The target is ThiS, a small sulfur carrier protein from Bacillota. Its site combines exposed strands, neighbouring loops and the beginning of a glycine-rich tail.

Target sequence: MITINGNKIVDADNIKLSDFLKREGYNFSMIAVECNGSIVPKTAYEEKLLEDGDSLEVVSFVGGG

Starting antibody Fv: VH: EVTLKESGPALVKPTQTLTLTCTFSGFSLSTDAFNAGWIRQPPGKALEWLANINTNDNKHYNPSLKNRLTISKDTSKNQVVLTMTNMDPVDTATYYCARLRFIALDVWGQGTMVTVSS VL: DIQMTQSPSSLSASVGDRVTITCLASEDIDFILAWYQQKPGKAPKLLIYAAARLQSGVPSRFSGSGSGTDYTLTISSLQPEDFATYYCQQLYSSAWTFGGGTKVEIK

Predicted complex (target, then binder):
Amino acid sequence: MITINGNKIVDADNIKLSDFLKREGYNFSMIAVECNGSIVPKTAYEEKLLEDGDSLEVVSFVGGG
Amino acid sequence: EVTLKESGPALVKPTQTLTLTCTFSGFSLSTDAFNAGWIRQPPGKALEWLANINTNDNKHYNPSLKNRLTISKDTSKNQVVLTMTNMDPVDTATYYCARLRFIALDVWGQGTMVTVSS
Amino acid sequence: DIQMTQSPSSLSASVGDRVTITCLASEDIDFILAWYQQKPGKAPKLLIYAAARLQSGVPSRFSGSGSGTDYTLTISSLQPEDFATYYCQQLYSSAWTFGGGTKVEIK
């Protein structure tokens, strides 16, 4: 189980962060991702695997609404 | 509505250990995901982050104070706890707990004033 | 650690004035910056996150802008309740740091 912005998400472990972000509709150029208290650089999105118990905070820089 | 409340001693002698407790209301640390931390503010001075802890026990500490700080959680009591060793008069400050959301501190406690004096 | 240099340290303004406060980061913080308002004897209150996103319940006269190392908080038309001290905070590094604060006083 993964949490994102305080919400519990099932069926997201063992997925690349990039694939998860695409699935959820995020624009990579316009967001920040913090995983377990550390910022994940955009260059690492394709490499990072989400693991059971990961805590994500995702924020958009531009108010898209 | 989520609220946080700090508790602990108002007066501490130099060299003693300070223990501060942050109690959550309207939010359950045992069932809800969280990230929470401690910030202090000496009288008339800027805010200083101390430490934070999340649901999964990931902990981060201010590097300049790392060897004096311990953060923990007690989910059965709905509390986050900070311990700071070897207190000194320069540590006199208001101590706040706060919650992190969207990479910002969105809910703060009212603060508790701690004076370190002989 | 990333140092946050906030300016001015204080300013005097009248109701209705446009107020601009700046923060300079010692290195690029990629929009990961928050603004807080603090009134005497009270805890800080979040105004702006992600450099420009308005927190729920914050009046639209508050806005944030900037990129890289340079960030700005603007109050478009100062109101009596806006006299306070304002702080920026970077959360890009694992050692979160605050600016020194800007006290906004009545003229």

Residues are numbered sequentially along each chain, without an antibody numbering scheme, and the binder's are marked heavy or light. All structures and binding changes here are a computational model's predictions, with nothing measured. Each trial makes swaps in the working design, the best so far.

Is heavy I103->V an improvement on the starting design?

Prediction: No, a step backward. This CDR-H3 isoleucine rests against target A32, E34 and V59. The shorter valine may cover that patch less well, but the model cannot place the variant reliably.

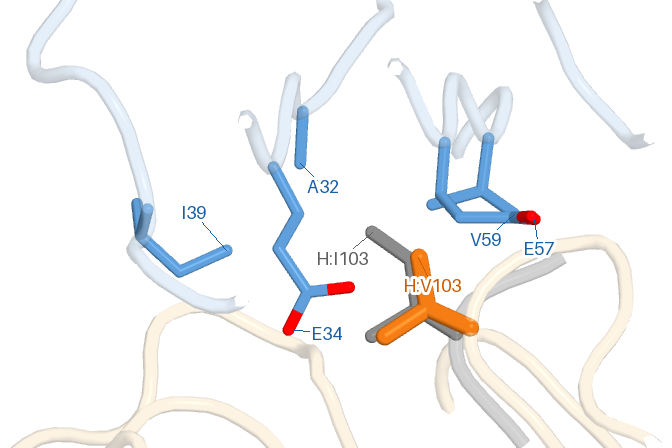
Heavy I103->V is shown with the old side chain gray, the new one orange, and target residues including A32, E34 and V59 blue. Dashes in these pictures mark polar contacts in a single prediction; the text goes by what most predictions agree on, which may be fewer bonds.

Does pairing heavy L100->F with heavy I103->V gain or lose affinity?

Prediction: It gains affinity, and both swaps enter the working design. Heavy L100 in CDR-H3 only grazes target E34 and E57, whereas phenylalanine lies against target E34, G37 and I39. Heavy V103 now meets target I39 and makes a backbone hydrogen bond to target E34.

The pose shifts too: CDR-H1 leaves target T3, G6 and K8, heavy A33 reaches target N36, and heavy N35 hydrogen-bonds to the backbone of target G37. Since valine alone fares worse, the larger aromatic side chain probably enables this arrangement, though it is never tested alone.

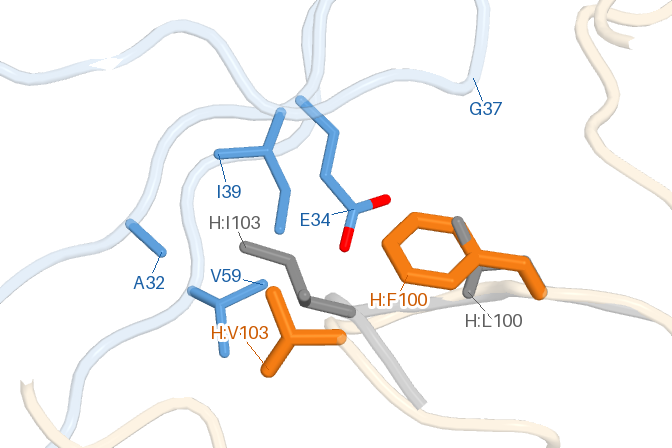
Heavy L100->F and I103->V appear near target E34, G37 and I39, with the old binder laid onto the new pose.

How do heavy N35->D and light R53->K affect the bound state?

Prediction: It is strongly destabilised. Heavy N35 hydrogen-bonds to the backbone of target G37, and light R53 in CDR-L2 to that of target S60. Aspartate lacks asparagine's donor group and lysine lacks arginine's flat tip. Either could matter, and no dependable pose emerges to decide.

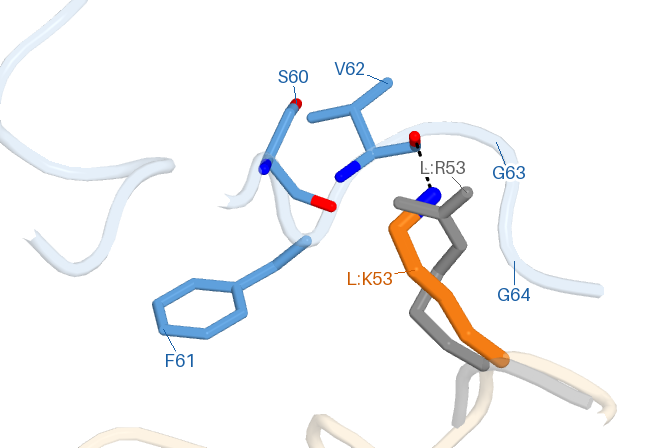
Light R53->K is shown beside target S60 through G64.

Is binding enhanced by light F31->D?

Prediction: No, greatly diminished. This CDR-L1 ring sits against target F61. A small, charged carboxylate is probably a poor partner for that aromatic surface, although the variant's placement is uncertain.

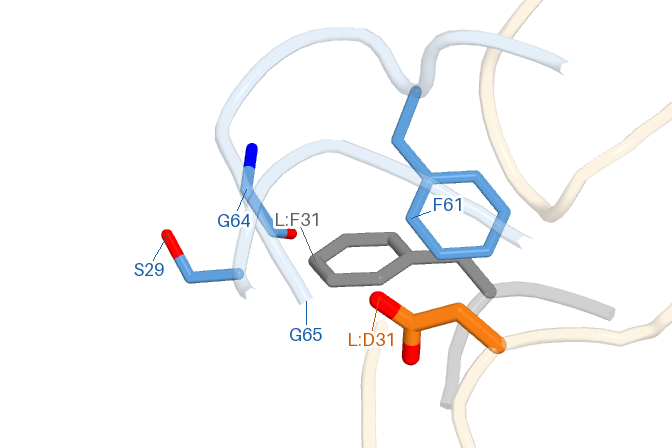
Light F31->D appears with target S29, F61, G64 and G65.

Would heavy A33->S with heavy F100->N improve on the working design?

Prediction: No, a large step backward. Heavy position 33 leaves target N36 and merely skims target T3, G6 and S55. Heavy N100 only brushes target E34, giving up the ring's packing. The backbone bonds from heavy F102 and V103 to target E34 vanish, while heavy F102 bonds to target E57 instead. Losing the ring is a plausible cause, but the serine may contribute.

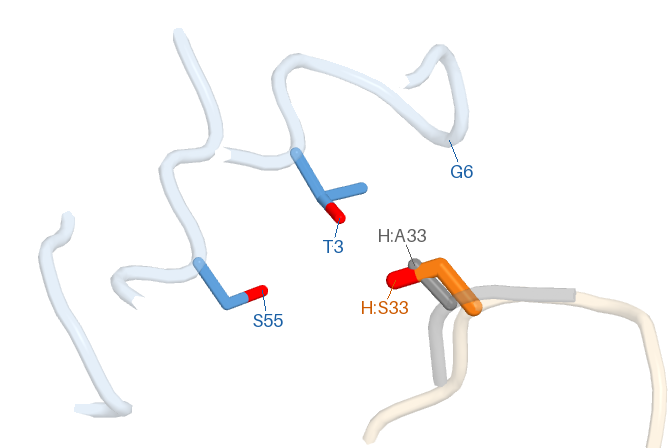
Heavy A33->S appears near target T3, G6 and S55, with the old binder laid onto the new pose.

Is affinity gained or lost with heavy V103->H and light R53->I?

Prediction: Much affinity is lost. Histidine may crowd the spot where heavy V103 meets target E34 and I39, and isoleucine's side chain cannot replace arginine's bond to target S60. Without a trustworthy pose, both explanations remain tentative.

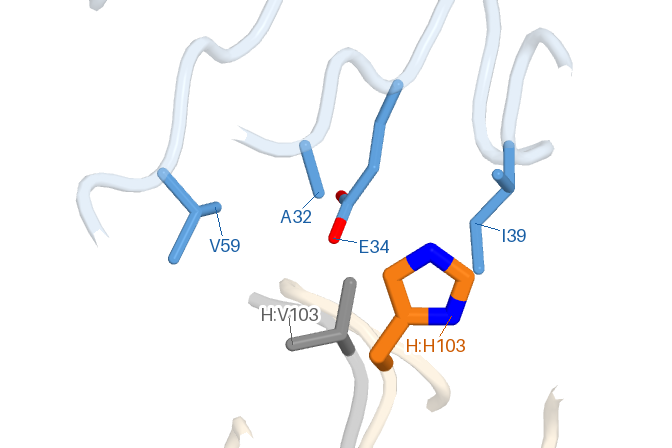
Heavy V103->H appears near target A32, E34, I39 and V59, with the variant laid onto the earlier pose.

What do heavy R101->L and light L91->F do to the bound state?

Prediction: They destabilise it severely. Heavy R101 in CDR-H3 forms a salt bridge with target E57, which leucine cannot make. Light L91 in CDR-L3 hardly reaches target I39, and the variant's pose is too uncertain to show whether a ring fits there.

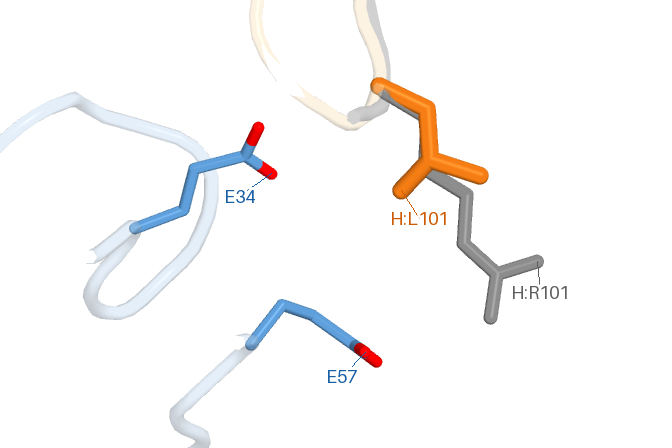
Heavy R101->L appears beside target E34 and E57, with the variant laid onto the earlier pose.

Do heavy N54->L and light D30->W enhance binding?

Prediction: No, they sharply diminish it. Heavy N54 in CDR-H2 hydrogen-bonds to target S38, and light D30 in CDR-L1 pairs with the positive charge of target K42. Hydrophobic replacements presumably sacrifice both interactions, though the model settles on no clear arrangement.

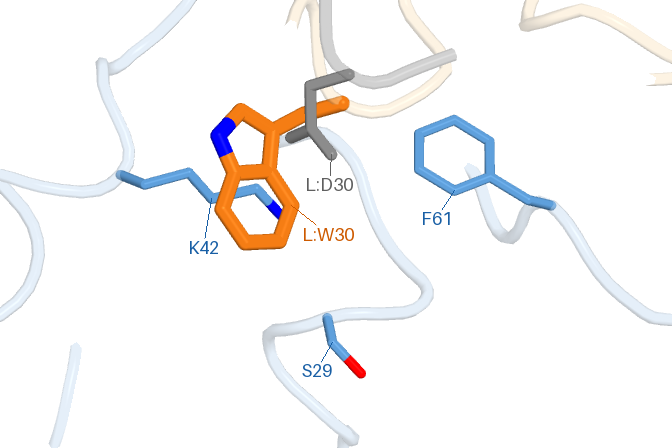
Light D30->W is shown with target S29, K42 and F61.

Are light F31->H and light I32->L together an improvement?

Prediction: Yes, an improvement, and both are carried forward. In CDR-L1, histidine keeps a ring against target F61, and leucine touches target I39 and F61 just as isoleucine does. Heavy V103 loses its contact with target I39, so the contacts offer no evident reason for the gain.

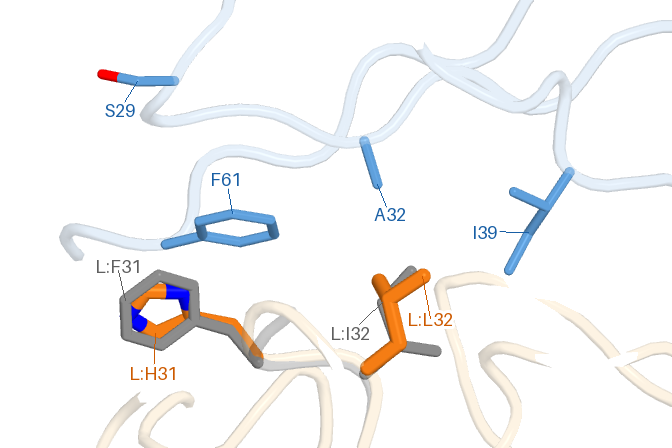
Light F31->H and I32->L appear with target S29, A32, I39 and F61.

Does light H31->K with light R53->Q gain or lose affinity?

Prediction: It loses a great deal. Lysine still touches target F61, and glutamine keeps the backbone bond to target S60. However, arginine now spans target F61, V62 and G63, of which glutamine covers only V62. Light A50 gains contact with target F61, but heavy N35 loses a hydrogen bond to target S38. Reduced tail coverage may contribute, though the swaps cannot be separated.

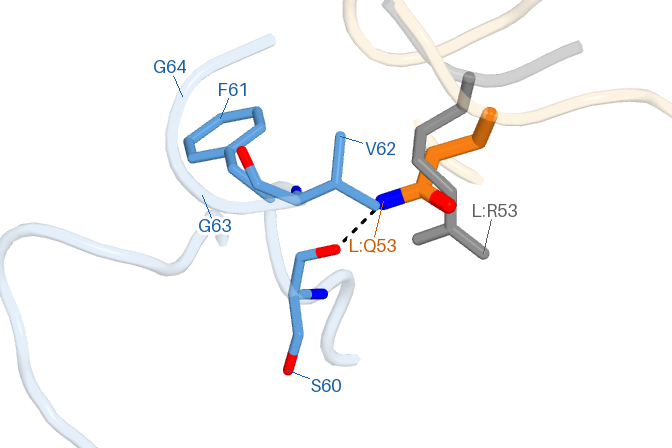
Light R53->Q is shown along target S60 through G64.

How would you characterise the impact of light R53->H on the bound state?

Prediction: It is destabilised. Histidine preserves the bond to target S60 but gives up the packing along target F61 to G63, and light Y49 in the framework parts from target V59. The hydrogen bond alone seems insufficient.

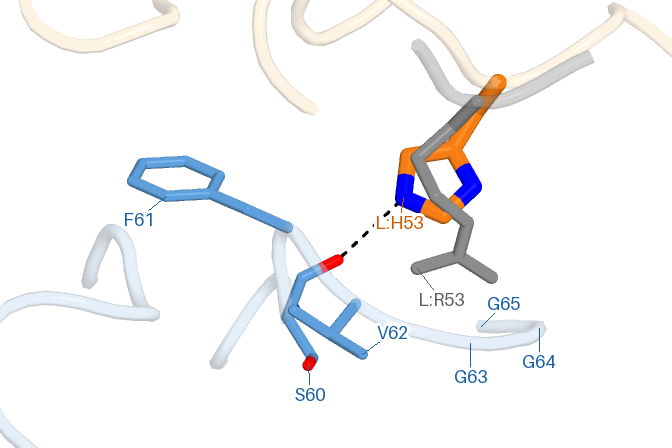
Light R53->H is shown beside target S60 through G65.

Does heavy F102->R enhance binding?

Prediction: Yes, binding is enhanced, and the swap joins the working design. This CDR-H3 position retains its backbone bond to target E34 and its contact with target V59, but no longer leans on target E57. Positive charge may suit the acidic surroundings, although no new salt bridge appears.

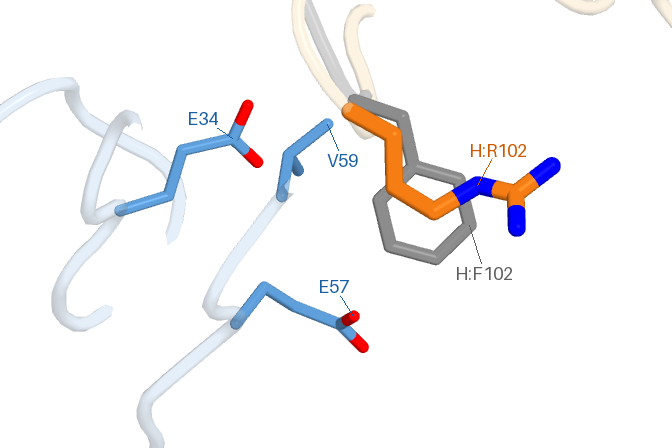
Heavy F102->R appears with target E34, E57 and V59.

Would heavy F100->Y with heavy R101->G be an improvement?

Prediction: No, a major step backward, with no reliable pose. Glycine removes the salt bridge to target E57 and may loosen the loop. Tyrosine adds a hydroxyl where the ring meets target E34, G37 and I39. Either swap could be responsible.

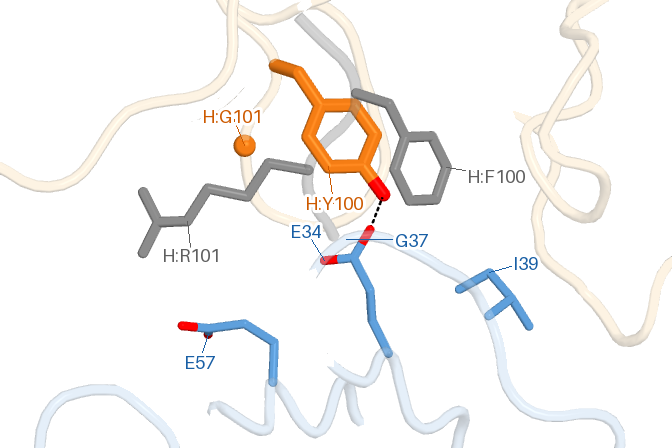
Heavy F100->Y and R101->G appear with target E34, G37, I39 and E57.

Is affinity gained or lost with light L32->D?

Prediction: It falls steeply. Leucine nestles against target I39 and F61, while aspartate makes only glancing contact with them and target A32. This hydrophobic patch probably offers little compensation for drawing a charge out of water.

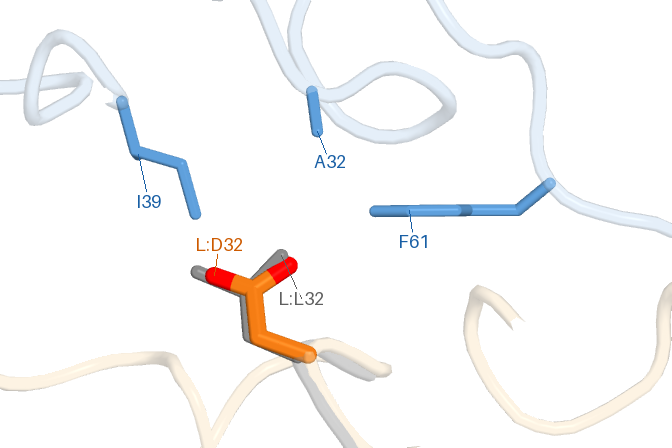
Light L32->D is shown with target A32, I39 and F61.

How does light R53->Y affect the bound state?

Prediction: It is destabilised. Tyrosine keeps the backbone bond to target S60 but trades packing against target F61 and G63 for target V59, S60 and V62. Light D30 and A52 gain tail contacts, while heavy V103 and light Y49 lose target V59. The ring may displace useful packing by its neighbours.

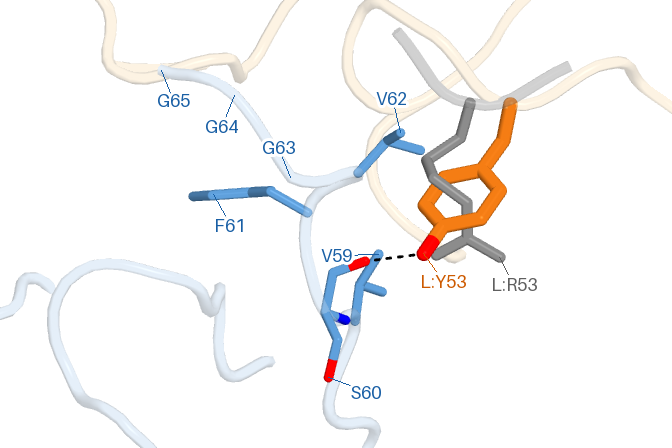
Light R53->Y is shown along target V59 through G65.

The best design overall carries heavy L100->F, F102->R and I103->V with light F31->H and I32->L. It is predicted to bind far better than the start, and its interface is modelled with confidence.

Final sequence: VH: EVTLKESGPALVKPTQTLTLTCTFSGFSLSTDAFNAGWIRQPPGKALEWLANINTNDNKHYNPSLKNRLTISKDTSKNQVVLTMTNMDPVDTATYYCARFRRVALDVWGQGTMVTVSS VL: DIQMTQSPSSLSASVGDRVTITCLASEDIDHLLAWYQQKPGKAPKLLIYAAARLQSGVPSRFSGSGSGTDYTLTISSLQPEDFATYYCQQLYSSAWTFGGGTKVEIK

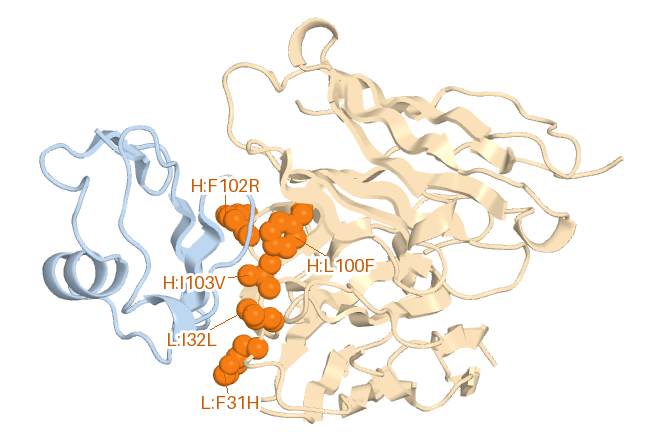
The final complex shows the target in pale blue, the binder in pale orange, and side chains that differ from the start as orange spheres.

So what does ThiS want from a binder? In CDR-H3, the predictions favour phenylalanine at heavy 100 against target E34, G37 and I39, and arginines at heavy 101 and 102 near the acidic target E34 and E57. A compact valine suits heavy 103 when that phenylalanine is present. Asparagines at heavy 35 and 54 supply hydrogen bonds to the target loop from N36 to S38, though neither is tested alone.

On the light chain, they favour aspartate at 30 opposite target K42, a ring such as histidine at 31 against target F61, and an aliphatic side chain at 32 over target I39 and F61. Arginine is preferred at light 53, where it combines a bond to the backbone of target S60 with packing along the tail. The predictions discourage acids at light 31 or 32, histidine or tyrosine at light 53, and, less certainly because the swaps come in pairs, giving up either salt bridge.